The target is a hemerythrin-like domain-containing protein from Cytophagales.

Target sequence: MVTWEERFETGFEEIDEQHQSLFNYINDLEECLNDRYFEGPRIEIILNFFQMFCATHFSLEESCMLKEHCSAYEQNKEAHGKFLDYYKKFRVNYKPAKNKEVLLKEFHEVLIKWLVNHIMKIDMKLKKGK

Starting nanobody, numbered sequentially along the chain: QVQLQESGGGLVAAGGSLRLSCAASGNIFNRYLMGWYRQAPGKERELVASIFPDGGAYYADSVKGRFTISRDNAKNTVYLAMASLKPEDTAVYYCAAVLLYPDPSRPRRPPPKEYWGQGTQVTVSS

Predicted complex (target, then binder):
Amino acid sequence: MVTWEERFETGFEEIDEQHQSLFNYINDLEECLNDRYFEGPRIEIILNFFQMFCATHFSLEESCMLKEHCSAYEQNKEAHGKFLDYYKKFRVNYKPAKNKEVLLKEFHEVLIKWLVNHIMKIDMKLKKGK
Amino acid sequence: QVQLQESGGGLVAAGGSLRLSCAASGNIFNRYLMGWYRQAPGKERELVASIFPDGGAYYADSVKGRFTISRDNAKNTVYLAMASLKPEDTAVYYCAAVLLYPDPSRPRRPPPKEYWGQGTQVTVSS
């Protein structure tokens, strides 16, 4: 489980709300993985969320960094591209997989590590006055 | 509960334009990330464009510069304006909506929700 804290706040309300939505869906995925019964339809909704949300959020965040002349713009754009490439490969492998739970647990672990590290090391460079 | 109804598909010559519409029922439109997917015969469904309630948008590289997504919150409608259409754009286009979770202080969240339209055919002839 990931819990939203003040240390994740960039000060850009739209970005912070979108990061909170990501935390919520990461936690929903964890709840599905901890259930006794693997709930396929709920998992598909969560995965479709990540596809649409991440593409749109990354585009908006990059535009915000560009507009603000943030020094991390190029680093952020590269990190976003690598994550989207990882996600595409994950979905390709996931669709035919015999043991989907193993792939989902790995994906969830990558999401937590990547998202927290990405926010704290890159997105926080949007923060002003600190 | 949200219901999505697509319209505006049809047959158009290459280089032509179409405007797809997706009307959403229910008054929770502003809590949803809206998007357009497409699926050509024998291909996987792909994300074409998407838009946040406040207007932040994404476009797939294959349509960037040719397609424009927009939303009219007063009409609960999202649009996809398609210009310079190519035969490769031939597909069934689906409107999709995914619920946002803006309140992380609640440890028990509503189940994730998504909605799909029935699809509208776009055919681009040479």
């Amino acid at each position: 489980m990931v819990t939203w804290e003040e240390r994740f706040e960039t000060g850009f309300e739209e970005i912070d709300e979108q990061h909170q939505s990501l935390f919520n869906y990461i936690n929903d995925l964890e709840e599905c993985l901890n259930d006794r019964y693997f709930e396929g339809p709920r998992i598909e909704i969560i995965l479709n969320f990540f596809q649409m949300f991440c593409a749109t959020h990354f585009s908006l965040e990059e535009s915000c960094m560009l507009k603000e002349h943030c020094s991390a713009y190029e680093q952020n754009k590269e990190a976003h591209g690598k994550f989207l490439d990882y996600y595409k490969k994950f979905r390709v492998n996931y669709k035919p997989a015999k043991n989907k739970e193993v792939l989902l647990k790995e994906f969830h672990e990558v999401l937590i590590k990547w998202l927290v590290n990405h926010i704290m090391k890159i997105d926080m460079k949007l923060k002003k006055g600190k | 509960q949200v219901q999505l109804q697509e319209s505006g598909g049809g047959l158009v010559a290459a280089g032509g334009s179409l405007r797809l519409s997706c009307a959403a029922s229910g008054n929770i439109f502003n809590r949803y990330l809206m998007g357009w997917y497409r699926q050509a015969p024998g291909k996987e469904r792909e994300l074409v464009a998407s838009i946040f309630p406040d207007g932040g948008a994404y476009y797939a590289d294959s349509v960037k510069g040719r397609f424009t997504i927009s939303r009219d919150n007063a009409k609960n409608t999202v649009y996809l304006a398609m210009a310079s259409l190519k035969p490769e754009d031939t597909a069934v286009y689906y409107c999709a909506a995914v619920l946002l979770y803006p309140d992380p202080s609640r440890p028990r969240r509503p189940p994730p929700k998504e909605y799909w339209g029935q699809g509208t055919q776009v055919t681009v002839s040479s």

None of these binders was made or tested, so every structure and binding effect is a prediction.

## Trial 1: Leu100Phe

Leu100, in the binder's CDR3 loop, rests against target Phe53. When it becomes phenylalanine, predicted affinity falls, so the starting design remains the template.

The ring keeps that contact and reaches target Gln18, but binder Tyr37 loses touch with target Met52. The extra bulk may shift how the nanobody sits.

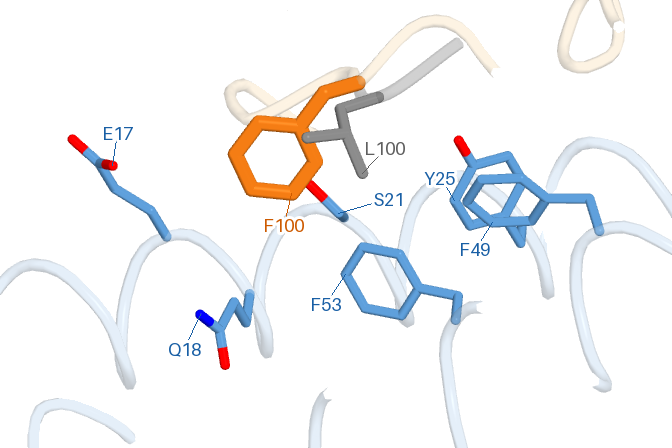
Leu100Phe, with the old side chain in gray, the new one in orange and target residues, including Gln18 and Phe53, in blue. Here and below, any dashes link polar atoms that lie close in one sampled model; the text follows the consensus of the predictions, so the two can differ.

## Trial 2: Glu114Arg

This mutation reverses the charge of CDR3's Glu114, which touches target Ile45 and hydrogen-bonds to target Asn48. Predicted affinity falls.

Arginine lies along target Ile45, Ile46 and Phe49 without bonding to Asn48, and binder Leu99 loses its backbone hydrogen bond to target Tyr25. Contacts gained elsewhere apparently fail to compensate.

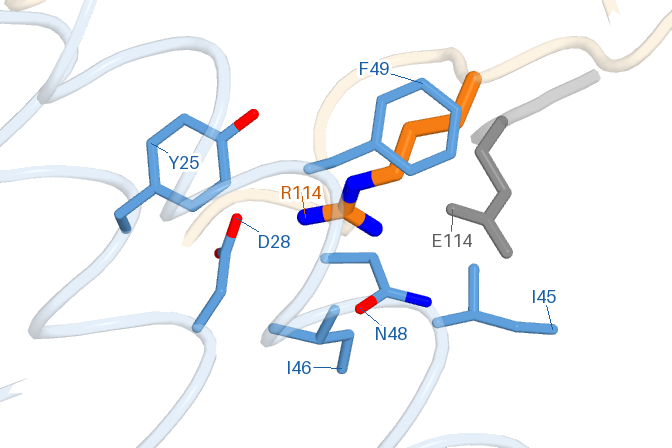
Glu114Arg beside target Ile45, Ile46, Asn48 and Phe49.

## Trial 3: Gly35Val

Gly35 in CDR1 only grazes target Met52. With valine there, predicted affinity falls sharply.

No reliable binding pose emerges. A branched side chain may crowd the methionine, which several binder residues already surround.

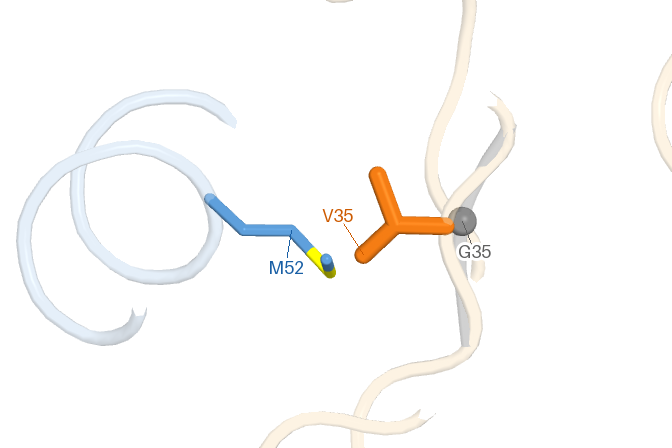
Gly35Val laid onto the template's pose, with target Met52.

## Trial 4: Phe52Tyr

CDR2's Phe52 nestles among target Gln18, Phe53, Thr56 and His57, and tyrosine adds a hydroxyl to its ring. The result is a large fall in predicted affinity.

The ring trades target His57 for Leu60, and binder Ala57 loses its backbone hydrogen bond to target Ser59. The site probably cannot take the hydroxyl without displacing the ring.

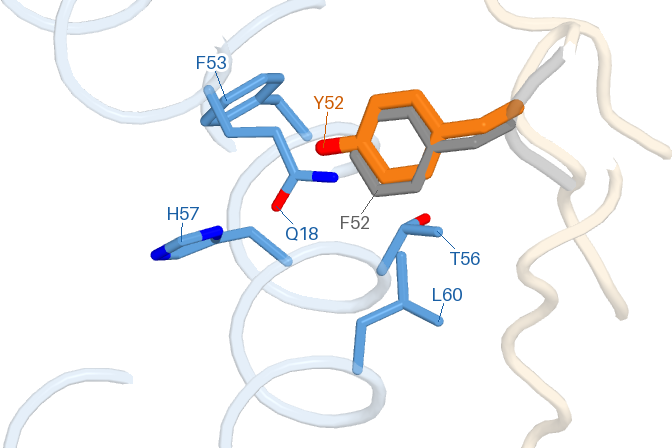
Phe52Tyr among target Gln18, Phe53, Thr56, His57 and Leu60.

## Trial 5: Ala96Arg

At the base of CDR3, arginine replaces Ala96, which lightly brushes target Met52. Predicted affinity falls steeply.

The variant cannot be placed on the target with confidence. A long, charged side chain plausibly lacks room beside this hydrophobic patch.

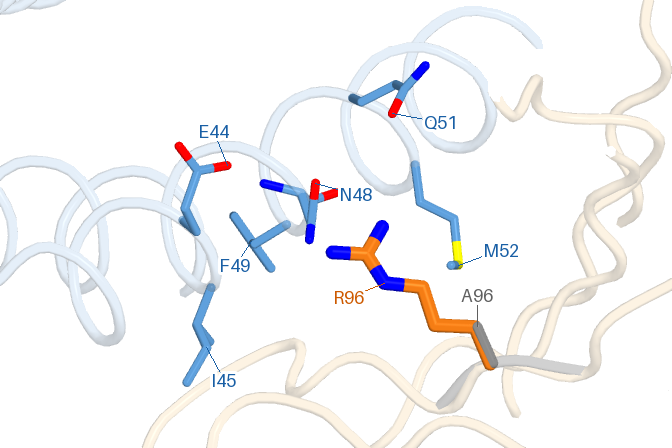
Ala96Arg laid onto the template's pose, near target Asn48, Phe49 and Met52.

## Trial 6: Asp54Gly

Asp54 in CDR2 sits close to target Glu14, which is also negatively charged. With glycine in its place, predicted affinity rises, and this design becomes the template.

Gly54 makes only glancing contact with Glu14, so the gain likely comes from relieving repulsion between the carboxylates.

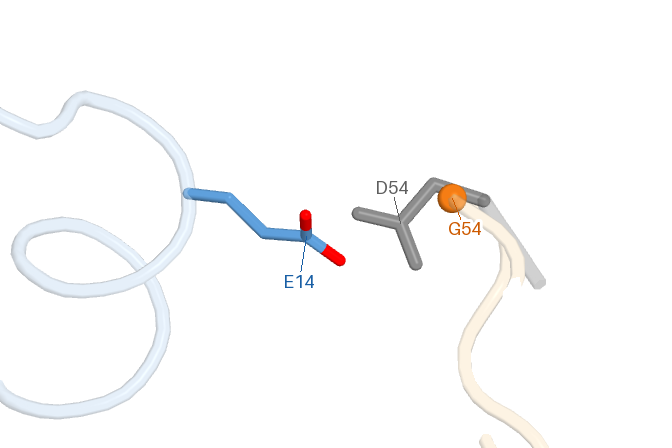
Asp54Gly next to target Glu14.

## Trial 7: Asp103Gly

Glycine now replaces CDR3's Asp103, which has no consistent contact with the target. Predicted affinity rises, and the template carries both glycines forward.

The backbone of Gly103 hydrogen-bonds to target Gln20 and Asn24. Further hydrogen bonds link binder Tyr37 to target Gln51, and the binder's Gly54 backbone to target Glu14. Glycine's flexibility may let the loop settle against the helix.

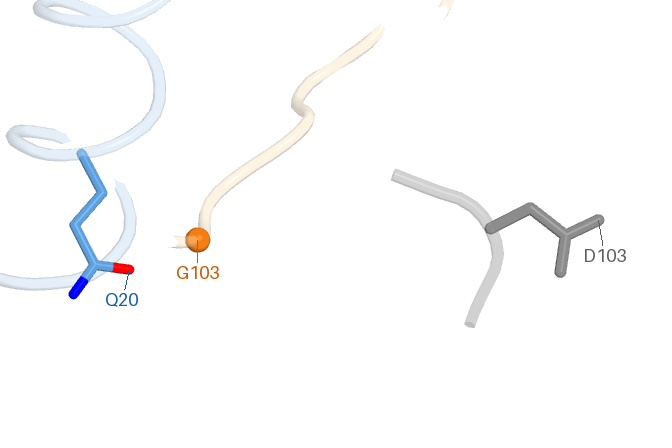
Asp103Gly near target Gln20, with the old binder laid onto the new pose.

## Trial 8: Tyr101Glu

CDR3's Tyr101 leans on target Tyr25 while its backbone hydrogen-bonds to target Ser21 and Asn24. Changing it to glutamate leaves predicted affinity about level, and the template keeps tyrosine.

Those contacts all survive, suggesting that the backbone matters more here than the ring. Glutamate does approach the like charge of target Asp28, a cost perhaps offset by a new backbone hydrogen bond from binder Arg108 to target Glu31.

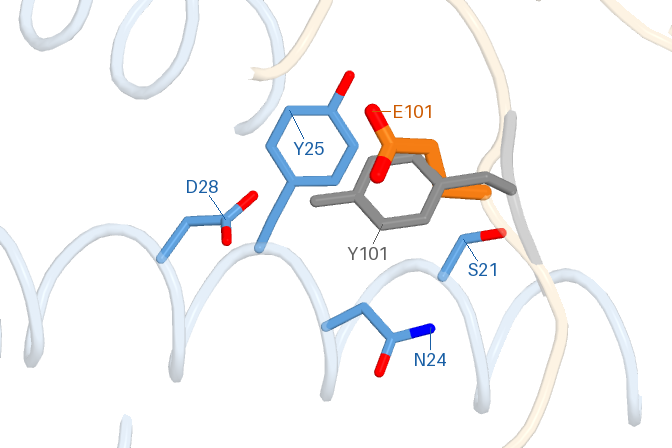
Tyr101Glu with target Ser21, Asn24, Tyr25 and Asp28.

## Trial 9: Phe52His

Histidine puts a smaller, polar ring where binder Phe52 meets target Gln18, Phe53, Thr56 and His57. Predicted affinity falls a long way.

The new ring hydrogen-bonds to target Glu14 and Gln18 but leaves Phe53, Thr56 and His57. These polar bonds, which compete with water, seem a poor exchange for snug hydrophobic packing.

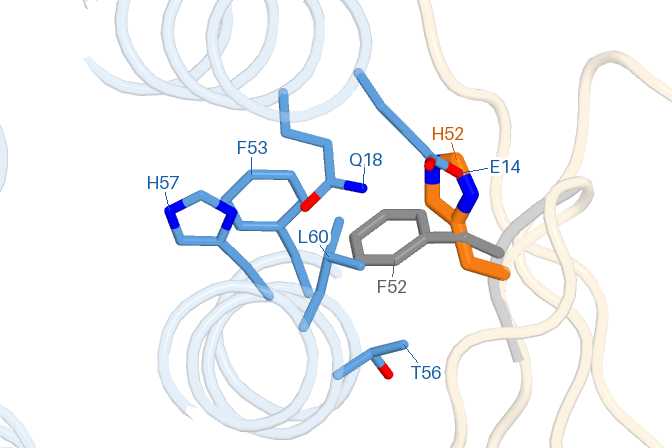
Phe52His with target Glu14, Gln18, Phe53, Thr56 and His57.

## Trial 10: Phe52Lys

Here the binder's Phe52 ring, seated against target Phe53 and its neighbors, gives way to a flexible, positive lysine. A steep fall in predicted affinity follows.

Lysine forms a salt bridge with target Glu14 and touches Leu60, but abandons all the ring's partners. Pairing charges apparently cannot make up for vacating that site.

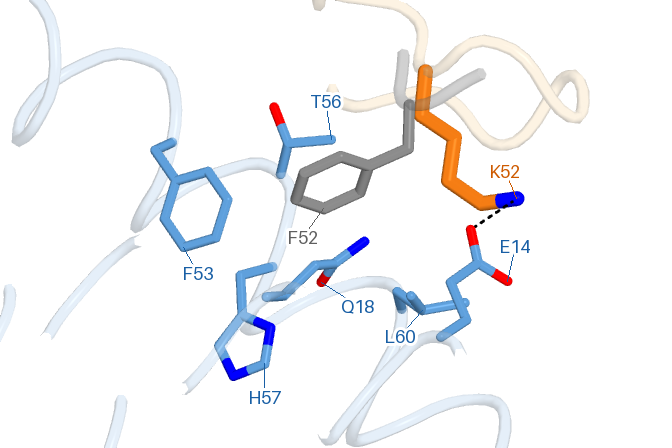
Phe52Lys with target Glu14, Phe53, His57 and Leu60.

## Trial 11: Val98Ser

Val98 in CDR3 lies against target Phe49 and Met52. With the smaller, polar serine, predicted affinity hardly moves, and valine stays.

Serine only skims those residues, and binder Tyr37 loses its hold on target Gln51 and Met52. The contacts do not explain why this costs so little.

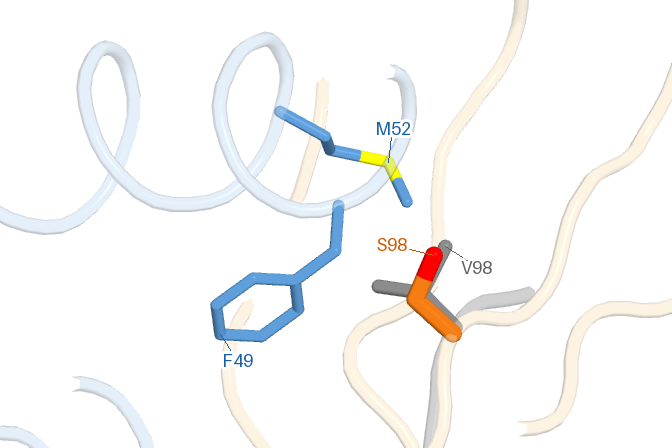
Val98Ser beside target Phe49 and Met52.

## Trial 12: Arg109Lys

In the template, CDR3's Arg109 forms a salt bridge with target Asp28 and hydrogen-bonds to the backbone of target Asn24. Substituting lysine leaves predicted affinity essentially unchanged, so the template stands.

Lysine finds no lasting partner, but binder Tyr101 picks up a hydrogen bond to Asp28, which may cover the loss.

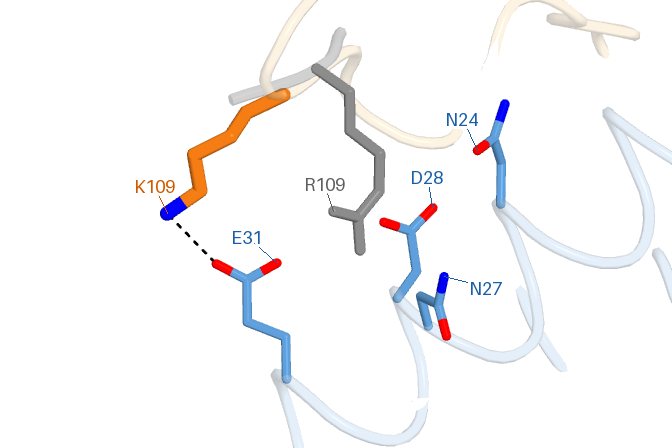
Arg109Lys near target Asn24 and Asp28.

## Trial 13: Phe52Val

Valine offers a compact hydrophobic alternative to binder Phe52, which spans target Gln18, Phe53, Thr56 and His57. Predicted affinity falls heavily.

Val52 touches target Gln18, Thr56 and Leu60 but misses the rings of Phe53 and His57. Hydrophobicity alone seems insufficient without phenylalanine's reach and flat shape.

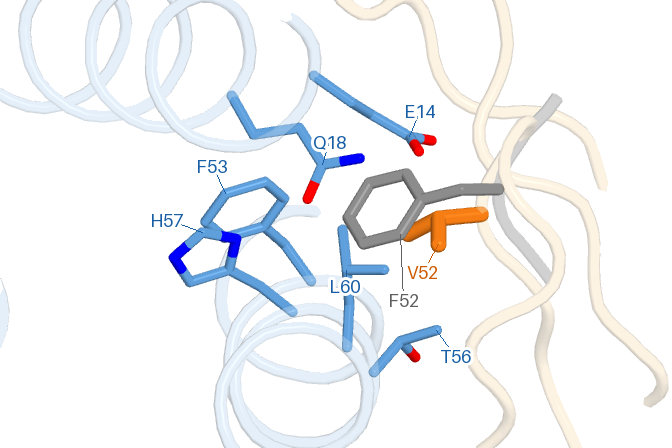
Phe52Val among target Gln18, Phe53, Thr56, His57 and Leu60.

## Trial 14: Pro112Leu

Leucine replaces CDR3's Pro112, which is tucked against target Tyr25, Arg42, Ile45 and Ile46. Predicted affinity holds roughly steady, and the mutation is not kept.

Leucine retains these partners and adds target Asp28. Either nonpolar side chain appears to cover the patch adequately.

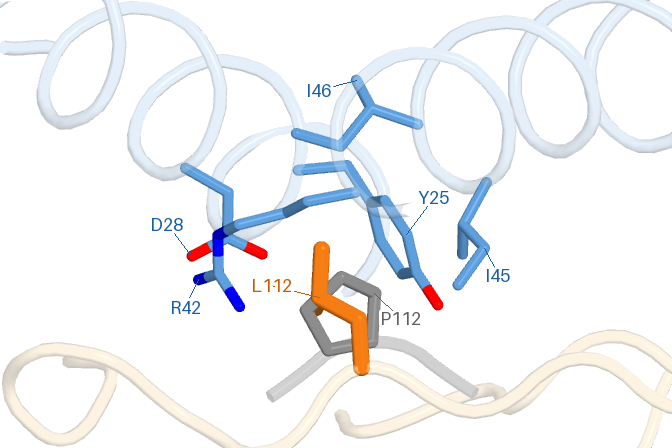
Pro112Leu with target Tyr25, Asp28, Arg42, Ile45 and Ile46.

## Trial 15: Tyr58Leu

Tyr58 in CDR2 lies across target Ala55 and Thr56. On mutation to leucine, predicted affinity falls sharply.

Leucine touches the same residues, but elsewhere binder Leu33 parts from Thr56, and the hydrogen bonds from binder Tyr37 and Gly54 disappear. Although CDR3 gains some contacts, the broad tyrosine ring may be needed to brace this side of the interface.

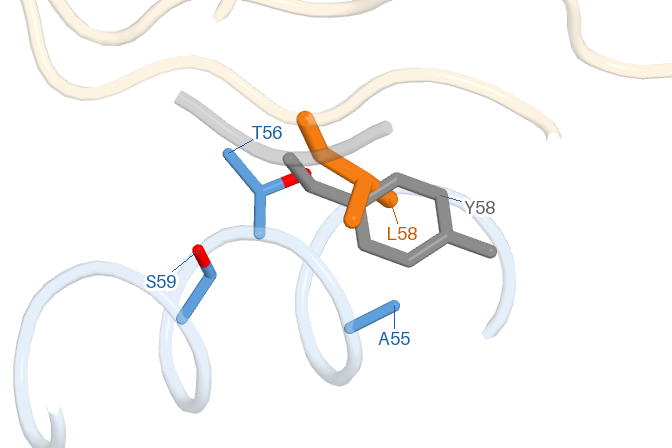
Tyr58Leu beside target Ala55, Thr56 and Ser59.

## Trial 16: Pro104Tyr

CDR3's Pro104, which has no stable target partner in the template, becomes tyrosine. There is little change in predicted affinity, and proline is retained.

Tyrosine just brushes target Asn24. Binder Gly103 loses its hydrogen bond to that residue while nearby loop residues gain contacts, so the changes may cancel.

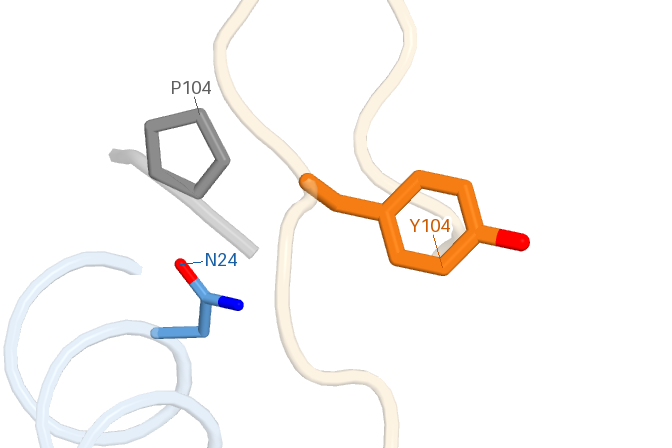
Pro104Tyr near target Asn24, with the old binder laid onto the new pose.

## Trial 17: Phe52Trp

Tryptophan enlarges the aromatic surface that binder Phe52 presents to target Gln18, Phe53, Thr56 and His57. Predicted affinity falls by a wide margin.

The new ring keeps those partners, adds target Leu60 and hydrogen-bonds to the backbone of Thr56. However, binder Tyr37 and Gly54 lose their hydrogen bonds, suggesting that fitting the larger ring disturbs the wider interface.

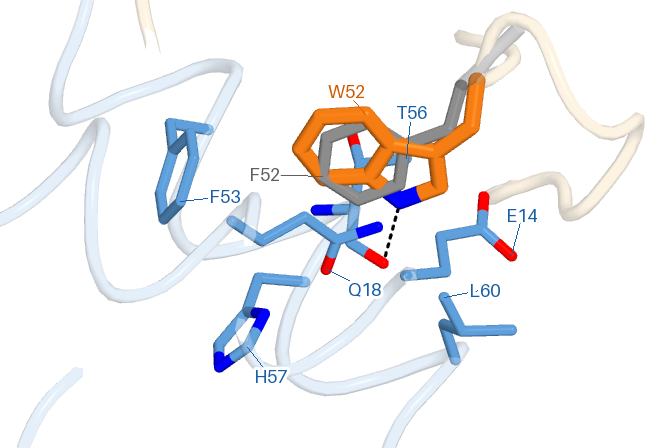
Phe52Trp among target Gln18, Phe53, Thr56, His57 and Leu60.

## What this target wants

The best design carries Asp54Gly and Asp103Gly. Its predicted affinity is far above that of the starting nanobody, and its interface is modelled with confidence.

Final sequence: QVQLQESGGGLVAAGGSLRLSCAASGNIFNRYLMGWYRQAPGKERELVASIFPGGGAYYADSVKGRFTISRDNAKNTVYLAMASLKPEDTAVYYCAAVLLYPGPSRPRRPPPKEYWGQGTQVTVSS

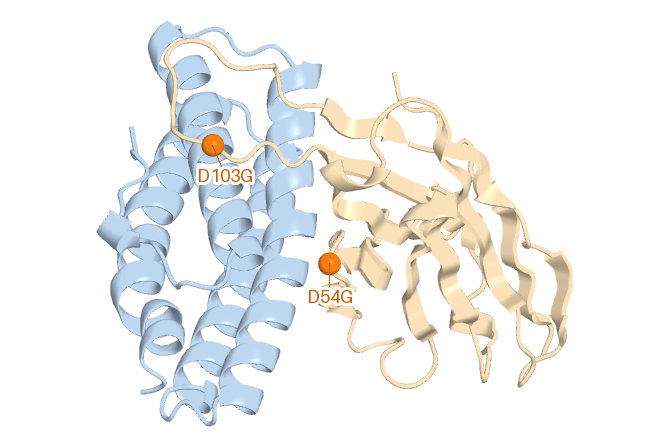
The final complex, with the target in pale blue, the binder in pale orange and the Asp54Gly and Asp103Gly sites as orange spheres.

The predictions favor a closely fitted, largely hydrophobic surface over target Met52, Phe53 and Thr56, supplied by binder Leu33, Tyr37, Leu47, Ser50, Phe52, Tyr58 and Leu100. Binder position 52 strongly prefers phenylalanine to every replacement tried, whether larger, smaller, polar or charged. Tyrosine does far better than leucine at 58, and leucine does better than phenylalanine at 100.

Around this core, they favor glycine at binder position 54, which removes an acid beside target Glu14, and at 103, where the backbone can bond to target Gln20 and Asn24. Glutamate at binder position 114, hydrogen-bonded to target Asn48, is preferred to arginine. Binder positions 98, 101, 104, 109 and 112 each tolerate the one substitution tried, without a clear gain.

The predictions argue against adding bulk at binder Gly35 or Ala96, next to target Met52. They also warn against judging a mutation by its new contacts alone, since an added hydrogen bond or salt bridge can come with a poorer overall fit.